Researcher: Which surface of the target, T cell receptor beta variable 6-2, does this antibody Fv cover? These are the sequences.

Target: MSLGLLCCGAFSLLWAGPVNAGVTQTPKFRVLKTGQSMTLLCAQDMNHEYMYWYRQDPGMGLRLIHYSVGEGTTAKGEVPDGYNVSRLKKQNFLLGLESAAPSQTSVYFCASSY

Starting Fv: VH: QVQLQQSGAELSKPGASVKMSCKASGYTFTSYAMHWIKQRPGQGLEWIGYIRPSNGDTEYNQNFKDKATLTADKSSSTAYMELSSLTSEDSAVYYCARFSAAFDYWGQGTTLTVSS VL: DIQLTQSPSSLAVSAGDNVTMSCKSSQSLLDEDEEQNKLAWYQQKPGQSPKLLIYWGKYEASGVPDRFTGSGSGTDFTLTISRVQVEDLAIYYCHQSRDGHTFGGGTKLEIK

Predicted structure:
């Protein structure tokens, strides 16, 4: 897990957290302009039913954005606003920012489980 | 279950305007942009534009900037497209579609016929 | 503007055949921020709305049979259908979302 470089002003900074065994995130680091669209990919090869997207911010710990209990399904987490998700295939859980905001500068983690 | 339900077929005369709807259910309407796609009979697909229901932002294909107007009503989870100054070239099936990484859900289409 | 050229415009095959069809882009579809090729494939059966088959060049959508495979990168993309079945009769469209949205002209697949 790492803190990324933060850009001031109209830019939002996204970090992909460390990759756990069998779970990958793409991209690992990006700087976005306010209003820019962006989609993160979480991929797992463990045949897990559950997939999760979290954000981690200084002093706030991990907060769940959205999760999925299986292919074709998604559900809101603690802080879903400003994000969308897609579980079009069991292995892949996408996190989308339709219009990036400065408040979405964060370290993002994905996870999977049985 | 995600569904996009479009309004019924329209028959219009040249020079008129038409407004068609796309009602979304089974997902958070304001989290996804709603796109519109045109398909003339026997022809391919042509992107018209999108609206972001959360803030009303729109983007249009240059070919449709003076033809189409996109709006959305958050309270009814419904997107609208108005086509103005109709000609026979506007006769087509019009689809609404939700975008994430691609157009993952499509409405059933609204057929517009413009005849004199 | 990014233009997509699909080939062939149509083809007819026997059930059980393997087929490939091509989508060529006038510009690279690789989005360097997302690290994905912004190319999708859709199937449109007669009288139906398009249905998503493949996103980002190679990822299968939910409910899509394994015989549908997307490949390629940059400017050259291929949809492969193994052991074509009668229900695969459709027009297949590629679509780019790298800069605006553009569809290819379609490839009509017929089963003899």
């Amino acid at each position: 897990m790492s803190l990324g470089l933060l850009c001031c002003g109209a830019f939002s900074l996204l970090w992909a957290g460390p990759v756990n065994a069998g779970v990958t995130q793409t991209p690992k680091f990006r700087v976005l302009k306010t209003g820019q669209s962006m989609t993160l990919l979480c991929a797992q090869d463990m045949n897990h039913e559950y997939m999760y997207w979290y954000r981690q911010d200084p002093g706030m710990g991990l907060r769940l954005i959205h999760y999925s209990v299986g292919e074709g399904t998604t559900a809101k987490g603690e802080v879903p606003d400003g994000y969308n998700v897609s579980r079009l295939k069991k292995q892949n859980f996408l996190l989308g920012l339709e219009s990036a905001a400065p408040s979405q500068t964060s370290v993002y983690f994905c996870a999977s489980s049985y | 279950q995600v569904q996009l339900q479009q309004s019924g077929a329209e028959l219009s005369k040249p020079g008129a305007s038409v407004k068609m709807s796309c009602k979304a259910s089974g997902y958070t309407f304001t989290s996804y942009a709603m796109h519109w796609i045109k398909q003339r009979p026997g022809q391919g697909l042509e992107w018209i534009g999108y609206i972001r229901p959360s803030n009303g932002d729109t983007e249009y294909n240059q070919n449709f900037k003076d033809k189409a107007t996109l709006t959305a009503d958050k309270s009814s989870s419904t997107a609208y497209m108005e086509l103005s100054s109709l000609t026979s070239e506007d006769s087509a099936v019009y689809y609404c579609a939700r975008f994430s990484a691609a157009f993952d859900y499509w409405g059933q289409g609204t057929t517009l016929t413009v005849s004199s | 503007d990014i233009q997509l050229t699909q080939s062939p415009s149509s083809l007819a095959v026997s059930a059980g055949d393997n087929v490939t069809m091509s989508c060529k882009s006038s510009q690279s579809l690789l989005d360097e921020d997302e690290e994905q090729n912004k190319l999708a494939w859709y199937q449109q059966k007669p009288g139906q709305s398009p249905k998503l088959l493949i996103y980002w060049g190679k990822y299968e959508a939910s409910g899509v049979p394994d015989r549908f495979t997307g490949s390629g990168s940059g400017t050259d993309f291929t949809l492969t259908i193994s052991r074509v079945q009668v229900e695969d009769l459709a027009i297949y469209y590629c679509h780019q979302s790298r800069d605006g949205h553009t569809f290819g002209g379609g490839t009509k697949l017929e089963i003899k």

Modeller: It covers a face of strands bearing the target's T39, L41, N84, S86 and L94, bordered by loops carrying R30, L88, K89 and E98. Numbering is sequential along each chain, and binder residues are marked VH or VL. All structures and binding effects here are model predictions, so experiments might disagree.

Researcher: In CDR-L1, VL D33 forms a salt bridge with the target's R30, while VL E34 rests on M38 and T39 and hydrogen-bonds to the T39 backbone. What do VL D33G and E34L do?

Modeller: The variant is a far poorer predicted binder, with no reliable placement on the target. Removing both carboxylates probably costs the loop its polar anchors.

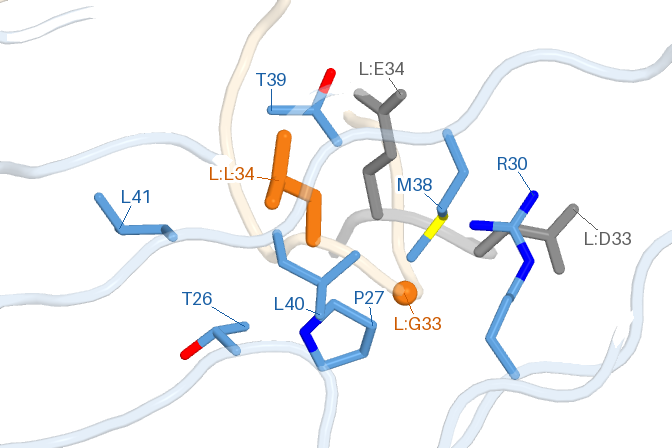
VL D33G and E34L are shown near the target's R30, M38 and T39, with old side chains gray, new ones orange and target residues blue. These views use one predicted model apiece and draw its polar contacts as dashes; the text follows the consensus of the predictions, so the two can differ.

Researcher: What about VL E32Y with VL S62R? The glutamate's backbone bonds to the target's R30, and the serine bonds to E71 and the L88 backbone.

Modeller: Predicted affinity is about unchanged, so the parent stays. Both backbone bonds survive, as they need no particular side chain. VL R62 still lies against the target's E71, though without the hydrogen bond.

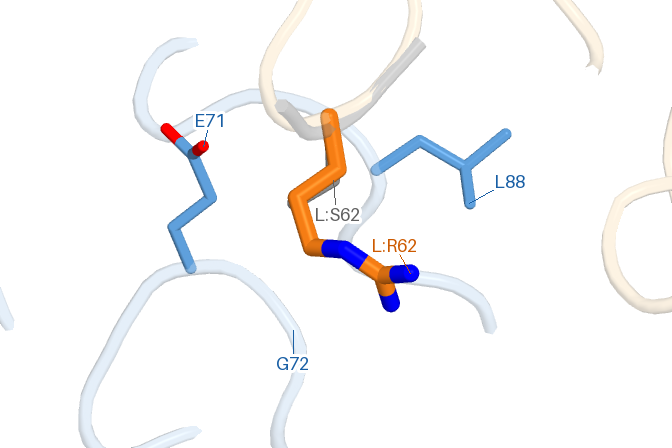
VL S62R is shown with the target's E71, G72 and L88.

Researcher: VH T28 leans on the target's K76, and VL E35 lies along T26 and P27 while pairing with R30. How do VH T28A and VL E35L fare?

Modeller: They are strongly disfavored by the calculation, which leaves the binding geometry uncertain. Leucine cannot pair with arginine, a plausible cause, although the smaller VH side chain may contribute.

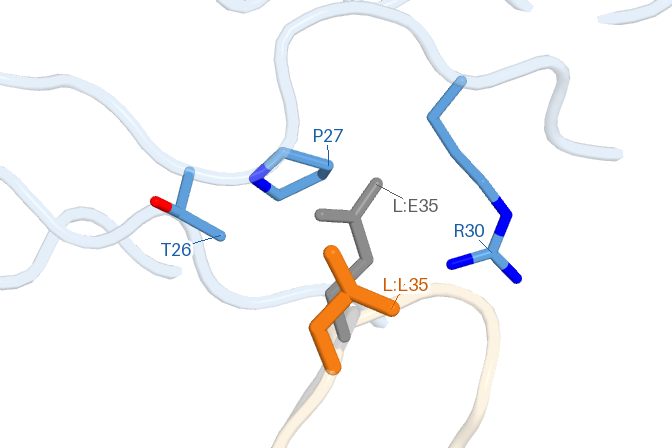
VL E35L is shown with the target's T26, P27 and R30.

Researcher: And VL E35D, keeping that charge, with VH Y32D? The tyrosine sits against the target's N84 and bonds to the V85 backbone.

Modeller: That variant comes out far behind in the prediction and has no dependable docked structure. Aspartate may be too short in VL, or a poor substitute for the ring in VH.

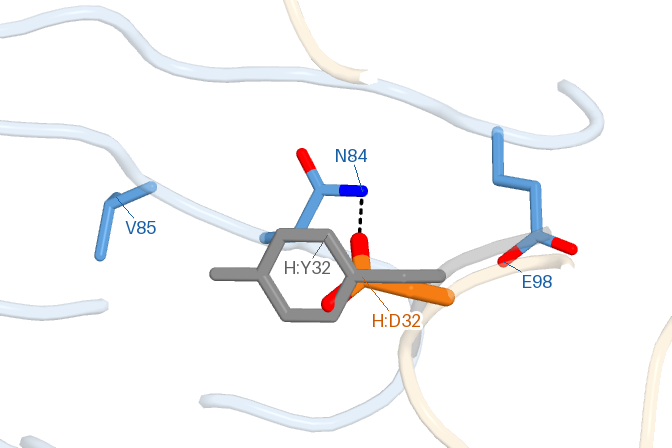
VH Y32D is shown with the target's N84, V85 and E98.

Researcher: Take VH Y32F, D57Y, S100I and D104A together. Besides that tyrosine's contacts, VH S100 hydrogen-bonds to the target's S86, VH D104 touches L88, and VH D57 has no consistent partner.

Modeller: Predicted affinity increases greatly, and this becomes the parent. VH I100, in CDR-H3, spreads over the target's T39, N84, V85, S86 and L94. VH F32 keeps N84 but loses the hydrogen bond, VH A104 keeps L88, and VH Y57 finds no lasting contact. Burying more nonpolar surface likely outweighs the lost bonds, though no single mutation can be credited.

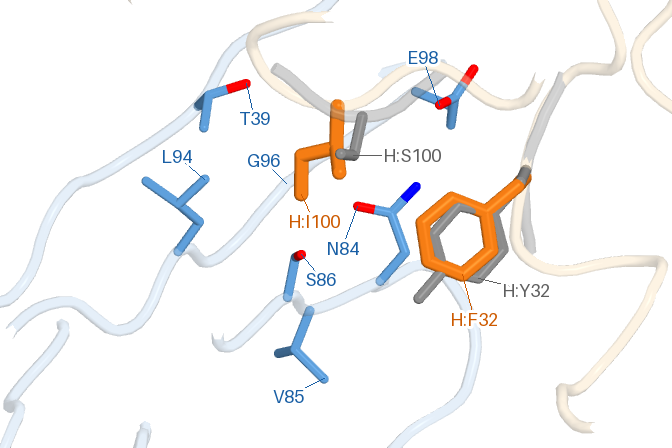
VH S100I and Y32F are shown with the target's T39, N84, V85, S86 and L94.

Researcher: Now VH F32 rests on the target's N84, and VL E35 on T26 and P27. What happens with VH F32K and VL E35R?

Modeller: The pair is computed to be highly unfavorable, and no trustworthy complex emerges. Lysine gives up the flat ring, while arginine may be repelled by the target's nearby R30.

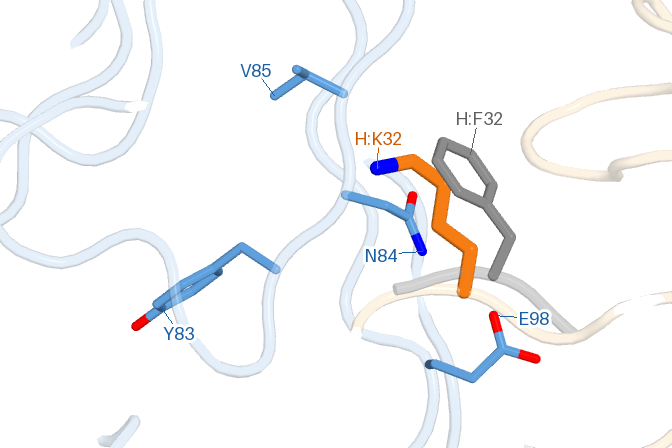
VH F32K is shown with the target's Y83, N84 and V85.

Researcher: Consider VH R52N and VL E34D. The arginine touches the target's S99, and the glutamate holds M38 and the T39 backbone.

Modeller: Predicted affinity decreases sharply. VH N52 only grazes the target's E98, VL D34 contacts P27 instead, and VL E35 leaves T26 and P27. Aspartate may be too short to reach T39, unsettling the loop, but the VH mutation could also matter.

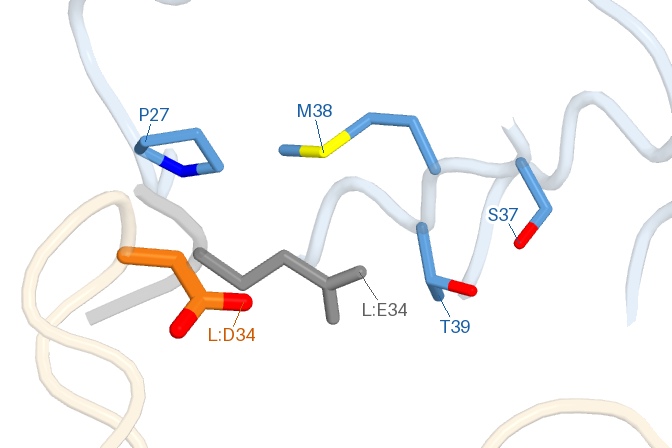
VL E34D is shown with the target's P27, M38 and T39.

Researcher: What of VH R98Q with VL E34T, W56M and Y59H? VH R98 has no regular contact, and VL E34 is placed as before. In CDR-L2, VL W56 covers the target's T39, L41 and L94, and VL Y59 touches L41.

Modeller: This is a much poorer predicted binder, whose position cannot be settled. Shrinking the aromatic cover over the leucines while removing the glutamate may weaken both regions.

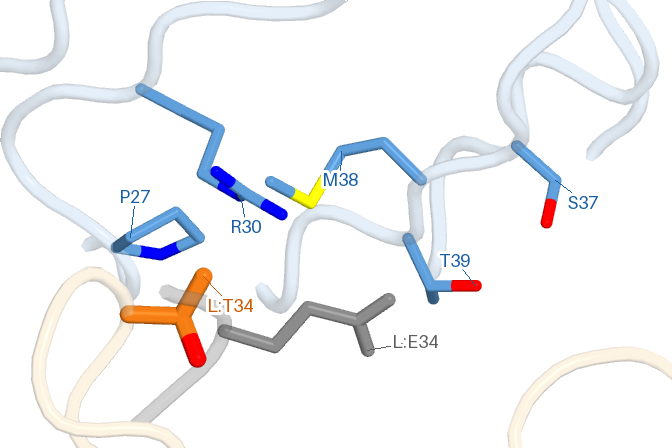
VL E34T is shown with the target's R30, M38 and T39.

Researcher: How about VH F99H and I100V with VL D33E and W56F? VH F99 skims the target's E98, VL D33 pairs with R30, and the isoleucine and tryptophan lie across the strands.

Modeller: The calculation heavily disfavors them. VH H99 and VL E33 keep the old contacts, but VH V100 reaches only the target's S86 and L94, and VL F56 only L94. The smaller side chains probably leave this face underfilled.

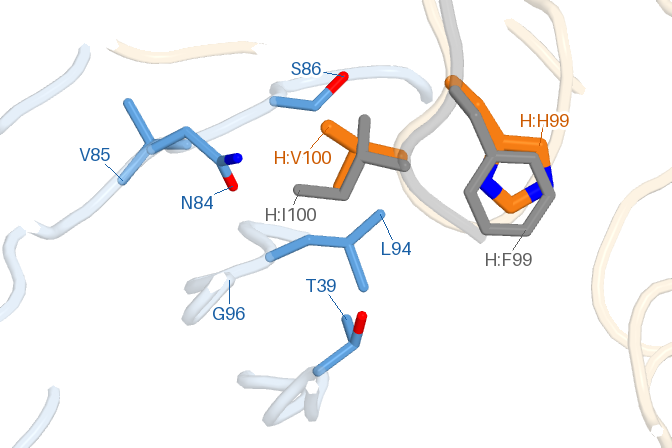
VH I100V and F99H are shown with the target's T39, N84, S86 and L94.

Researcher: VH A33 hardly meets the target's E98, and VL A61 just brushes L88 and K89. What comes of VH A33T and VL A61G?

Modeller: They come out ahead in the prediction and join the parent. Both remain marginal contacts. VL Y55 gains the target's L94 and VL E60 settles against K89, while VH I100 loses T39 and VL S62 loses E71. A small loop adjustment is possible, but the contacts don't clearly explain the gain.

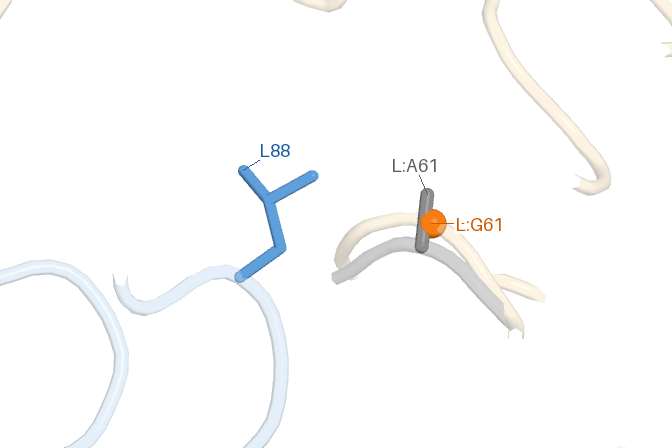
VL A61G is shown with the target's L88.

Researcher: And VH S31T with VH A104L? The serine's backbone bonds to the target's N84, and the alanine touches L88.

Modeller: Predicted affinity decreases steeply. Both contacts persist, so they offer no explanation; the added bulk may simply fit badly.

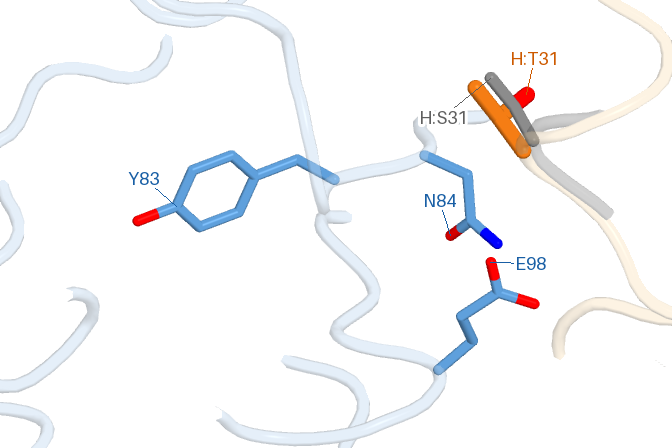
VH S31T is shown with the target's Y83, N84 and E98.

Researcher: Suppose VH F32W and Y105T accompany VL Y55L and G61R. VH F32 meets the target's N84, the framework residue VL Y55 lies on L88 and L94, and the others are at the fringe of L88.

Modeller: The combination is computed to be very unfavorable, with no convincing binding mode. Crowding by tryptophan or arginine could be responsible, as could losing the VL ring over the leucines.

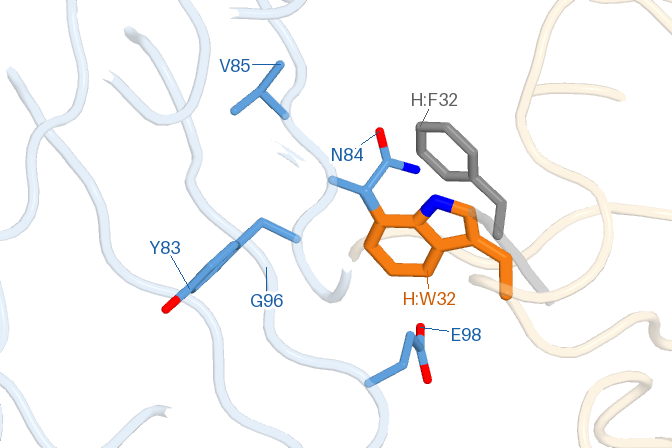
VH F32W is shown with the target's Y83, N84 and V85.

Researcher: What if that VL tyrosine grows instead, as VL Y55W, alongside VH R52Y? In this parent the arginine bonds to the target's E98 backbone.

Modeller: The variant is a better predicted binder and becomes the parent. VL W55 spans the target's L41, L88, N92 and L94, and VH Y52 lies against E98. VH I100 regains T39 and VL S62 bonds to E71 again, though VH A104 leaves L88. The broader ring plausibly suits the leucine patch, but the two mutations cannot be separated.

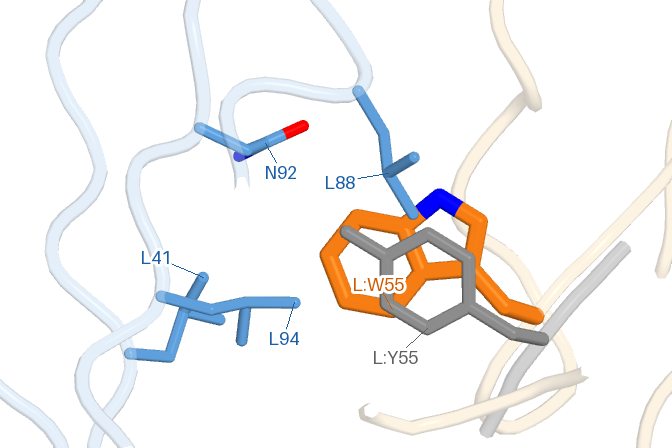
VL Y55W is shown with the target's L41, L88, N92 and L94.

Researcher: VL D33 now just rests against the target's R30, and VL Y59 against L41. What do VL D33K and Y59F change?

Modeller: The variant comes out level in the prediction, and the parent is retained. Both contacts remain, and VL E34 picks up a salt bridge to the target's R30, perhaps offsetting the charge reversal. The tyrosine hydroxyl seems dispensable.

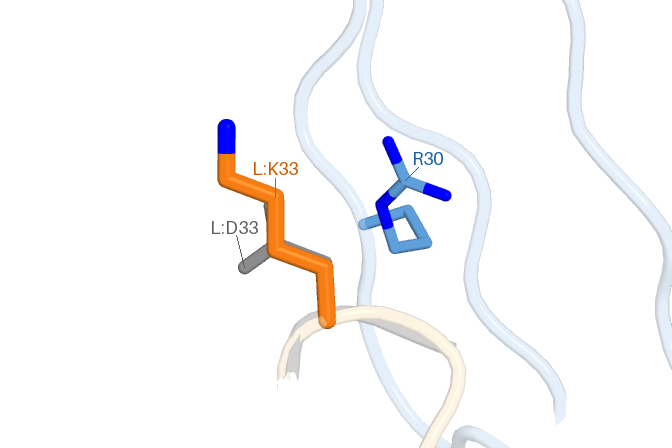
VL D33K is shown with the target's R30.

Researcher: Which design is best overall, and what does this target want?

Modeller: The best carries VH Y32F, A33T, R52Y, D57Y, S100I and D104A with VL Y55W and A61G. It is a far better predicted binder than the start, with a confidently modelled interface.

Best Fv: VH: QVQLQQSGAELSKPGASVKMSCKASGYTFTSFTMHWIKQRPGQGLEWIGYIYPSNGYTEYNQNFKDKATLTADKSSSTAYMELSSLTSEDSAVYYCARFIAAFAYWGQGTTLTVSS VL: DIQLTQSPSSLAVSAGDNVTMSCKSSQSLLDEDEEQNKLAWYQQKPGQSPKLLIWWGKYEGSGVPDRFTGSGSGTDFTLTISRVQVEDLAIYYCHQSRDGHTFGGGTKLEIK

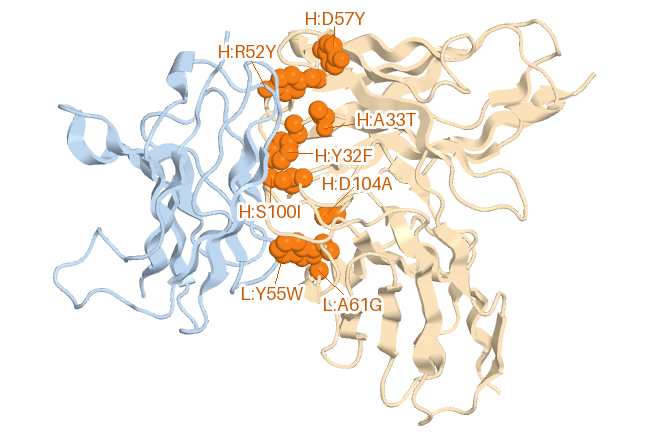
The whole final complex is shown with the target pale blue, the binder pale orange and side chains that differ from the start as orange spheres.

Modeller: The predictions favor generous nonpolar cover of the target's strands and neighboring L88: isoleucine at VH 100, tryptophans at VL 55 and 56, an aromatic at VL 59, and phenylalanine at VH 32 against N84. Around the rim, they favor tyrosine at VH 52 and glutamates at VL 34 and 35, with VL E60 pairing with the target's K89. VL 32, 33 and 62 tolerate some substitution.

They argue against shrinking the central side chains, replacing those CDR-L1 glutamates, putting charge at VH 32, or enlarging VH 31 and 104 together. Because mutations always come in groups, each preference at a single position remains an inference.